Mutating a nanobody against a WOR-3 thioredoxin-like protein

The target was a thioredoxin-like fold domain-containing protein from a candidate division WOR-3 bacterium.

Target sequence: MISFFVFGKEGCPICKKVYHKIEYFKNSYLPESEITYYDMETVDGLAEGAYRDISEVPTVVLEKDGKELARWIKVPPTYKKLREILGI

Starting nanobody, numbered sequentially along the chain: QVQLQESGGGLVQPGGSLRLSCAASGSISRFNLMGWYRQDPGKGRELVALISRRGVTIYAGSVKGRFTISRDNAKNTVYLEMSSLKPEDTAVYYCNADPLYARSPDEQFWGQGTQVTVSS

Co-folded model of the target and the binder:
């Protein structure tokens, strides 16, 4: 199971752009995967961020079978990079 | 900047084994993904194996079951154990590392390469 987590906050317009970039990739190449946006200014988003040691936004976390495969802090991954590591 | 140095390449007979090492000049705990690529002359580099900070591994289909990647953060070193080597594994093998805090989407570090030749 491939899961994308995008950590952001309200008032961070670049964070939503990153989310939409990853969402478009997911819908185009991995429709069976999941994507979740966590707002670090909410209780749940802060807790998820603390669990994963998120300190800056935007941060993209890619998990495979519940384990972190990679993360990208501030500078999101290219589609080429994502396809390479996922073998697609 | 971080420097990556490969070692362990050489000439080996088909069916043989080699262990490649990639020593980093700095702490590898700061890297996102590390791994190995290989290249024949005149061709692009192809992915061989990747290992994440959390130890999640990815292998190219052509090497799965024969190669094992590992990382030792205390020694700042990534290893590739190669077994059941075939002539088609002949290539220059490059160590690669992606930083956690990249300055651009394409920032990554490469070693100088080590030759692996599988021939009778």
């Amino acid at each position: 199971m491939i899961s994308f987590f995008v950590f952001g906050k309200e008032g961070c317009p670049i964070c939503k752009k990153v989310y939409h970039k990853i969402e478009y990739f997911k819908n185009s190449y991995l429709p069976e995967s999941e994507i979740t946006y966590y707002d670090m200014e909410t209780v749940d988003g802060l807790a998820e961020g603390a669990y994963r040691d998120i300190s800056e936004v935007p941060t993209v976390v890619l998990e495979k079978d519940g384990k972190e495969l990679a993360r990208w802090i501030k500078v999101p991954p290219t589609y080429k990079k994502l396809r390479e590591i996922l073998g697609i | 900047q971080v420097q990556l140095q490969e070692s362990g390449g050489g000439l080996v007979q088909p069916g043989g084994s080699l262990r490649l090492s990639c020593a980093a000049s700095g702490s590898i705990s700061r890297f996102n993904l590390m791994g190995w690529y290989r290249q024949d002359p005149g061709k692009g580099r192809e992915l061989v194996a990747l290992i994440s900070r959390r130890g999640v591994t990815i292998y190219a289909g052509s090497v799965k079951g024969r190669f094992t990647i590992s990382r030792d953060n205390a020694k700042n070193t990534v290893y590739l154990e190669m077994s059941s080597l075939k002539p088609e594994d002949t290539a220059v093998y490059y160590c690669n590392a992606d930083p956690l805090y990249a300055r651009s989407p394409d920032e990554q570090f490469w070693g100088q390469g080590t030759q692996v030749t599988v021939s009778s």

All structures and binding effects here were computed, and none was checked by experiment.

The first step was S52I/Y101F, and with the starting design as the parent, it sharply lowered predicted affinity. In CDR2, S52 had hydrogen bonded to the backbone of target E68 and rested against L69, while Y101 in CDR3 had lain on target I73. The variant had no reliable placement. Both mutations removed a hydroxyl, but only the serine had made a hydrogen bond, so it was the likelier culprit.

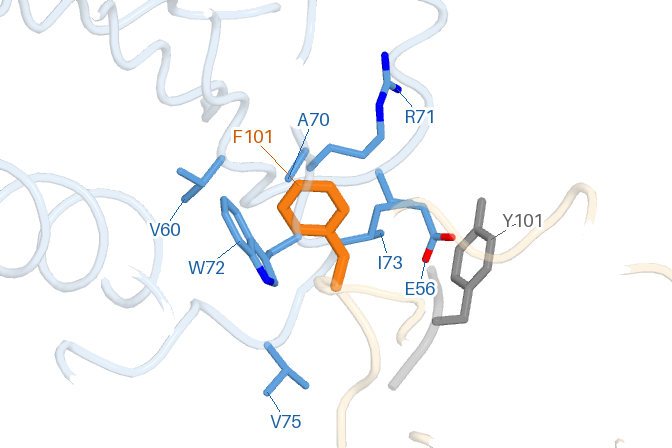
Y101F laid onto the parent's pose, with the old side chain gray, the new one orange and target residues, including E56, I73 and V75, blue. Here and below, any dashes link polar atoms that lie close in one sampled model; the text follows the consensus of the predictions, so the two can differ.

The S104K/P105K variant was predicted to bind worse. In CDR3, P105 had sat against target V75, which S104 only grazed. The nanobody shifted position, and neither lysine found a lasting partner. Two flexible, charged side chains probably made a poor substitute for a compact nonpolar contact.

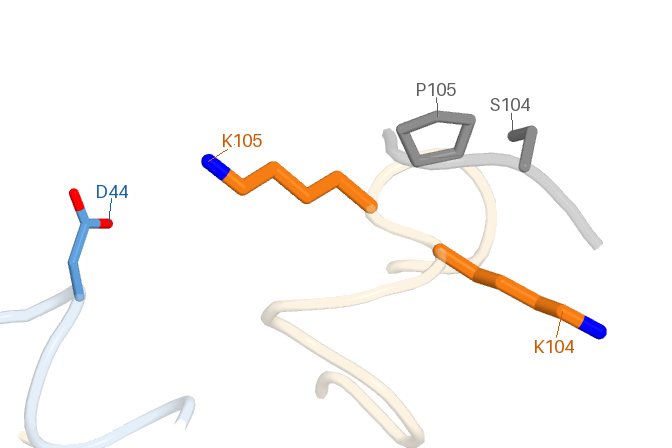
S104K/P105K with the parent laid onto the new pose, showing target D44.

As for Q108E in CDR3, the modelled binding was tighter, and this became the parent. Both side chains only brushed target K81, and the binder lost the S52 hydrogen bond and a salt bridge from D98 to that lysine. The contacts therefore did not explain the gain, though an extra negative charge near a lysine may have helped.

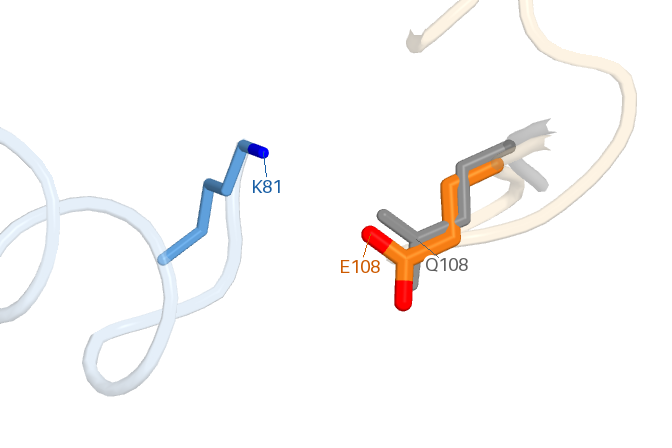
Q108E beside target K81.

According to the prediction, L33F/D98N bound far worse than the parent. L33 in CDR1 had nestled against target A70 and I85, and D98 in CDR3 had lightly touched target W72 and K81. No dependable pose emerged. Crowding by the ring or loss of the charge near K81 could each have been responsible.

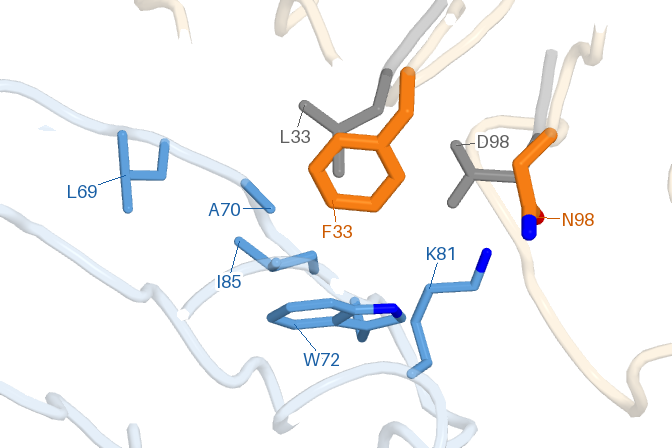
L33F/D98N with target L69, A70, W72, K81 and I85.

Relative to the parent, L50Y/N96M greatly reduced computed affinity. L50 in CDR2 had made a hydrophobic contact with target I85, while N96 in CDR3 had just reached target K81. Both replacements were larger and may not have fitted, but the complex was too uncertain to show it.

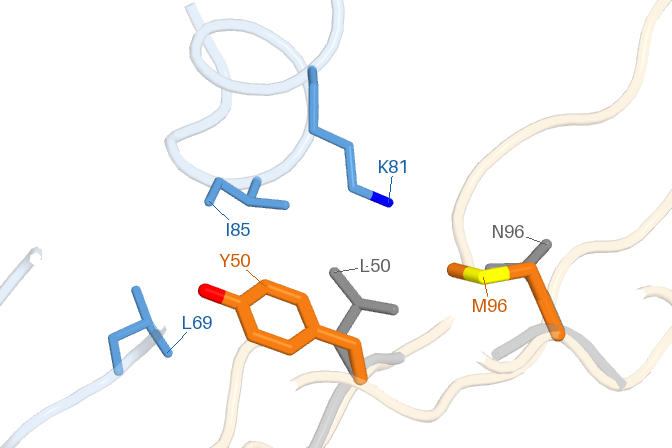
L50Y/N96M laid onto the parent's pose, with target L69, K81 and I85.

The S52W/R54V variant was expected to bind much worse, and it could not be placed with confidence. In CDR2, S52 had lain against target L69, and R54 had skimmed target E68. A serine so close to the target's strand probably left little room for tryptophan, although the valine's share was unknown.

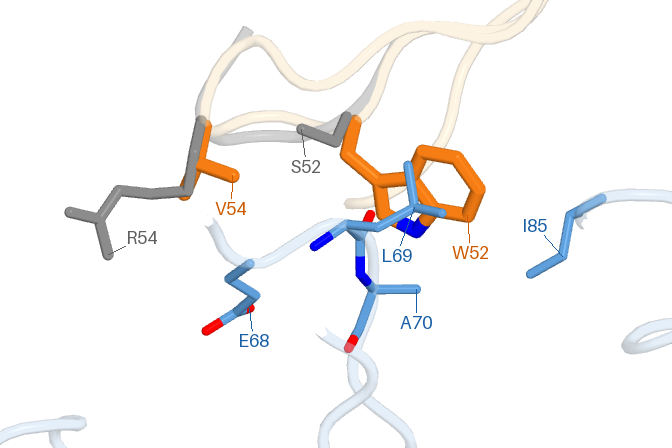
S52W/R54V laid onto the parent's pose, with target E68, L69, A70 and I85.

With D98E/Y101N in CDR3, predicted binding tightened, and both mutations joined Q108E in the parent. E98, one methylene longer than aspartate, turned a faint contact with target W72 into a hydrogen bond. N101 gave up the tyrosine's packing on target I73 and only grazed it and E56. Elsewhere, binder S52 regained its hydrogen bond, and binder D106 bonded to the backbone of target T78 and settled against K81. Longer reach at 98 was a plausible cause, but neither mutation was tried alone.

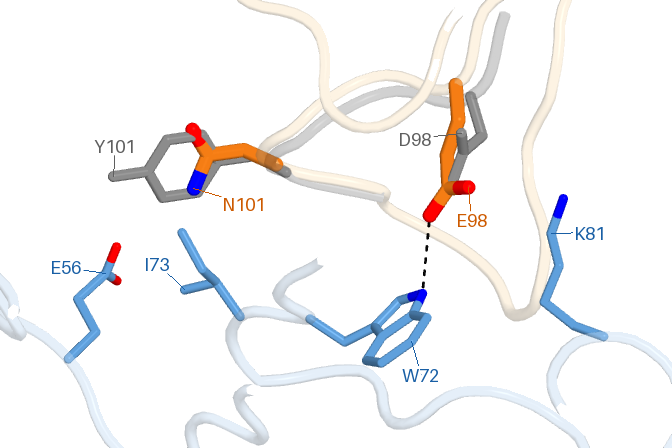
D98E/Y101N with target E56, W72, I73 and K81.

The prediction put N32Y/R103L far below the new parent, with no trustworthy pose. N32 in CDR1 had rested on target A70 and hydrogen bonded to the backbone of R71, whereas R103 in CDR3 had hardly touched target V75. The asparagine had more to lose, since tyrosine was unlikely to reproduce a short amide's bond.

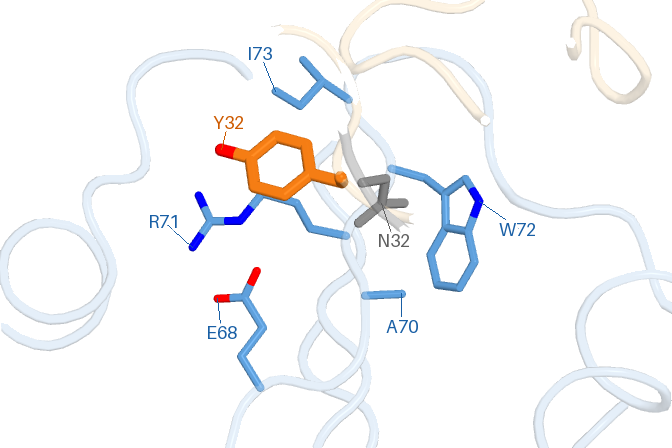
N32Y with target E68, A70, R71, W72 and I73.

Against the same baseline, N32W/S104H steeply lowered predicted affinity. Again there was no convincing placement. Binder S104 had made only a glancing contact with target V75, so suspicion fell once more on replacing binder N32, and its backbone bond, with a bulky ring.

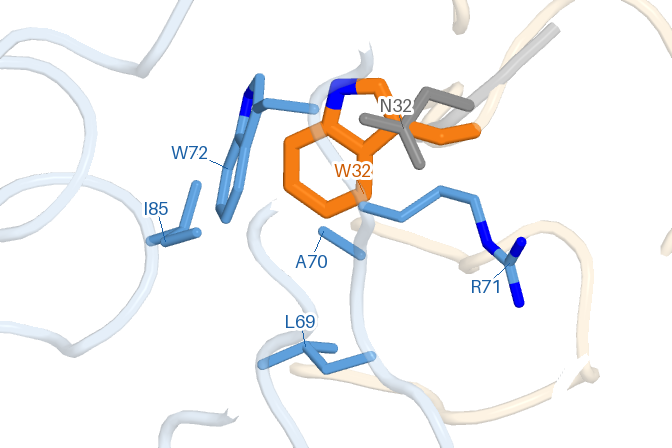
N32W laid onto the parent's pose, with target L69, A70, R71, W72 and I85.

The S52L/N101R variant was modelled as binding far worse. Binder L52 touched target L69 and I85 but could not keep the hydrogen bond to E68. Binder R101 formed a salt bridge with target E56 and lay along I73. Binder L33, L50 and R54 also gained contacts, with target K81, E84 and E68 respectively. However, binder N32 and L33 both left target A70, and binder V56 left target K67. The new contacts apparently could not make up for a disturbed fit along the strand.

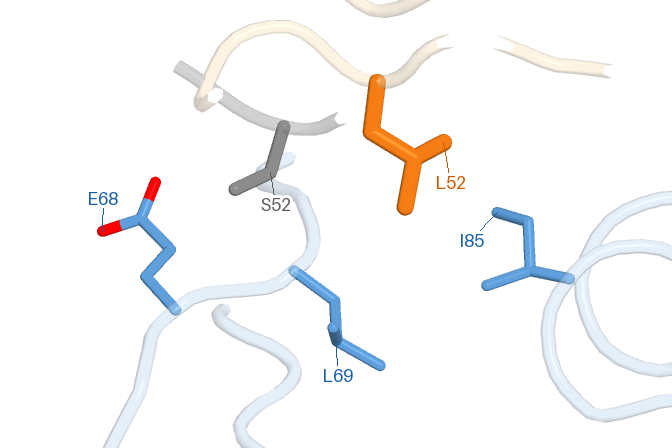
S52L with target E68, L69 and I85.

For D106E in CDR3, computed binding was looser. The aspartate had hydrogen bonded to both the backbone and side chain of target T78 while leaning on T78 and K81. Glutamate kept the side-chain bond and packing at T78 but lost the rest. Binder L100 also came off target I73, and binder E108 lost a salt bridge that it made to target K81 in this parent. With charge unchanged, the extra length seemed to be the problem.

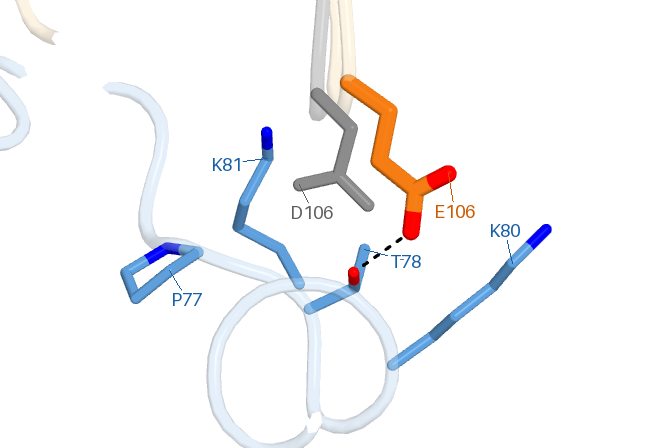
D106E with target P77, T78, K80 and K81.

By the prediction, L33F/N101Y bound much worse than the parent. Binder F33 kept leucine's contacts with target A70 and I85 and added K81, while the restored Y101 lay on target I73 again. In CDR2, R54 gained a salt bridge to target E68, but L50 lost target I85, and S52 lost both target E68 and L69. As both variants containing L33F fared badly, the ring may have been displacing its CDR2 neighbours.

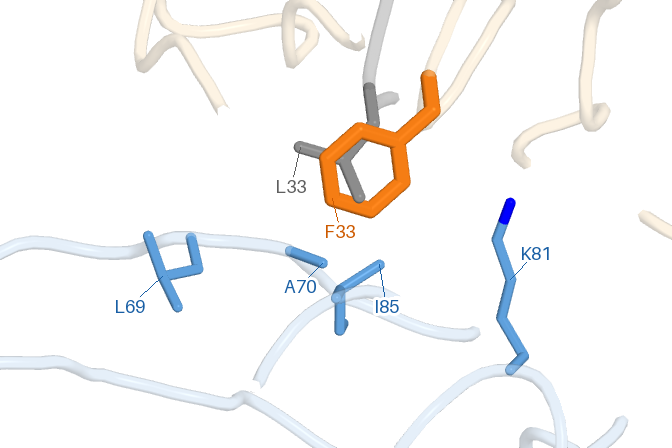
L33F with target L69, A70, K81 and I85.

Compared with the parent, R54F/S104T raised predicted affinity, and both mutations were carried forward. Binder F54 lay against target E68, which arginine had only skimmed, plausibly using the nonpolar part of the glutamate side chain. Binder T104 remained marginal at target V75. Binder V56 gained target K64, while binder L100 lost target I73. The contacts pointed toward the phenylalanine, but the pairing left the credit open.

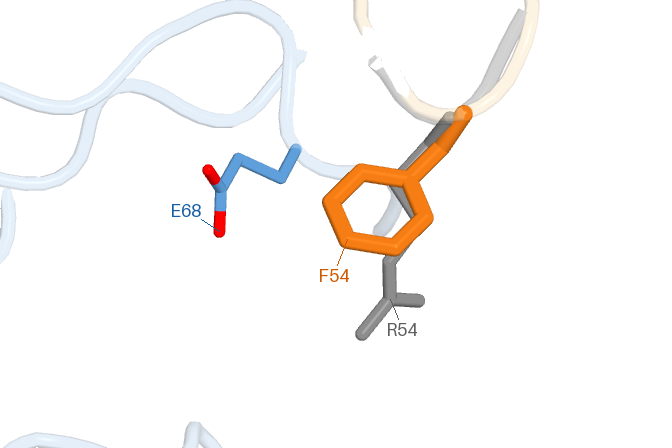
R54F beside target E68.

The F54Y/V56I variant was predicted to bind far worse. In CDR2, Y54 still rested on target E68, and I56 kept target K67 and L69 but lost valine's contact with K64. Only a hydroxyl and a methylene had been added, and the contacts did not account for so large a drop.

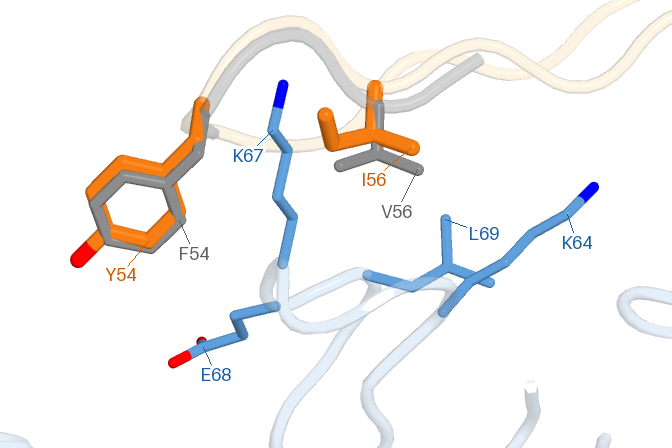
F54Y/V56I with target K64, K67, E68 and L69.

With F54W alone, modelled binding was much looser. The larger ring spread from target E68 onto L69, A70 and R71, but binder R53 lost its salt bridge with target E68, and binder V56 lost target K64. Tryptophan seemed to gain its wider footprint at its neighbours' expense.

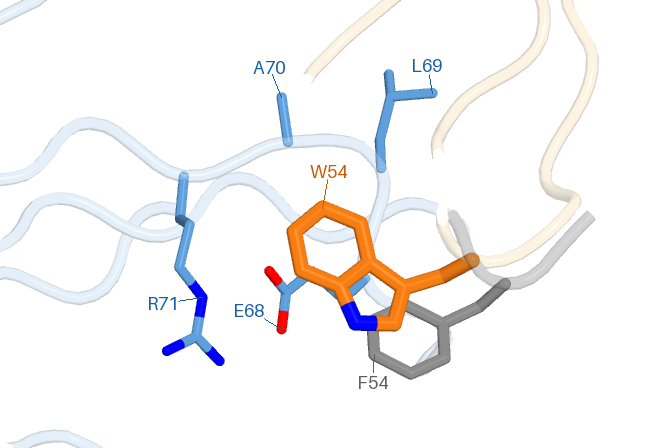
F54W with target E68, L69, A70 and R71.

According to the prediction, L33Q/E98Y bound far worse than the parent. Binder L33 had fitted against target L69, A70 and I85, a nonpolar patch that the polar glutamine scarcely touched. Binder Y98 kept a hydrogen bond to target W72 and lay against W72 and K81, but gave up the salt bridge that E98 made to K81 in this parent. Binder D106 also lost its bond to the backbone of target T78. The lost packing, the lost charge or both could have mattered.

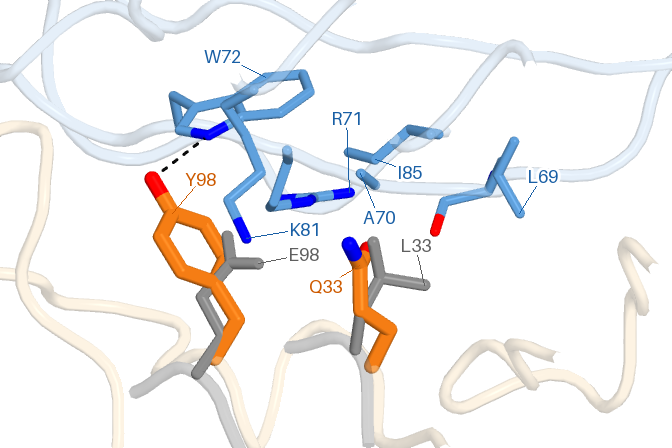
L33Q/E98Y with target L69, A70, R71, W72, K81 and I85.

The best design overall carried R54F/D98E/Y101N/S104T/Q108E. It was predicted to bind far better than the start, with a confidently modelled interface.

Final sequence: QVQLQESGGGLVQPGGSLRLSCAASGSISRFNLMGWYRQDPGKGRELVALISRFGVTIYAGSVKGRFTISRDNAKNTVYLEMSSLKPEDTAVYYCNAEPLNARTPDEEFWGQGTQVTVSS

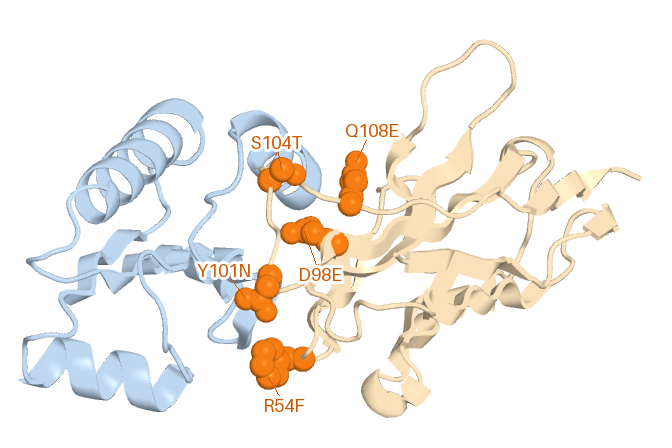
The whole final complex, with the target pale blue, the binder pale orange and the side chains that differ from the start as orange spheres.

Along the target strand from E68 to R71, the predictions favored small polar side chains that could bond to the backbone, namely binder N32 and S52. Beside them, they favored medium-sized aliphatic residues: binder L33, L50, V56 and I58 together covered target L69, A70 and I85. Binder R53 and F54 engaged target E68 through charge and packing, framework Y37 hydrogen bonded to target E84, and binder L100 and P105 rested on target R71 and V75.

Around target W72, T78 and K81, the predictions favored an acidic CDR3 with side chains of suitable length: glutamate at 98 and 108, but aspartate at 106. They disfavored tryptophan at binder position 54 and, on the weaker evidence of paired mutations, extra bulk at 32, 33, 50 or 52, a polar residue at 33, loss of the acid at 98, and lysines at 104 and 105. Added contacts were a poor guide to predicted affinity when they came at the cost of the close fit along the target's strand.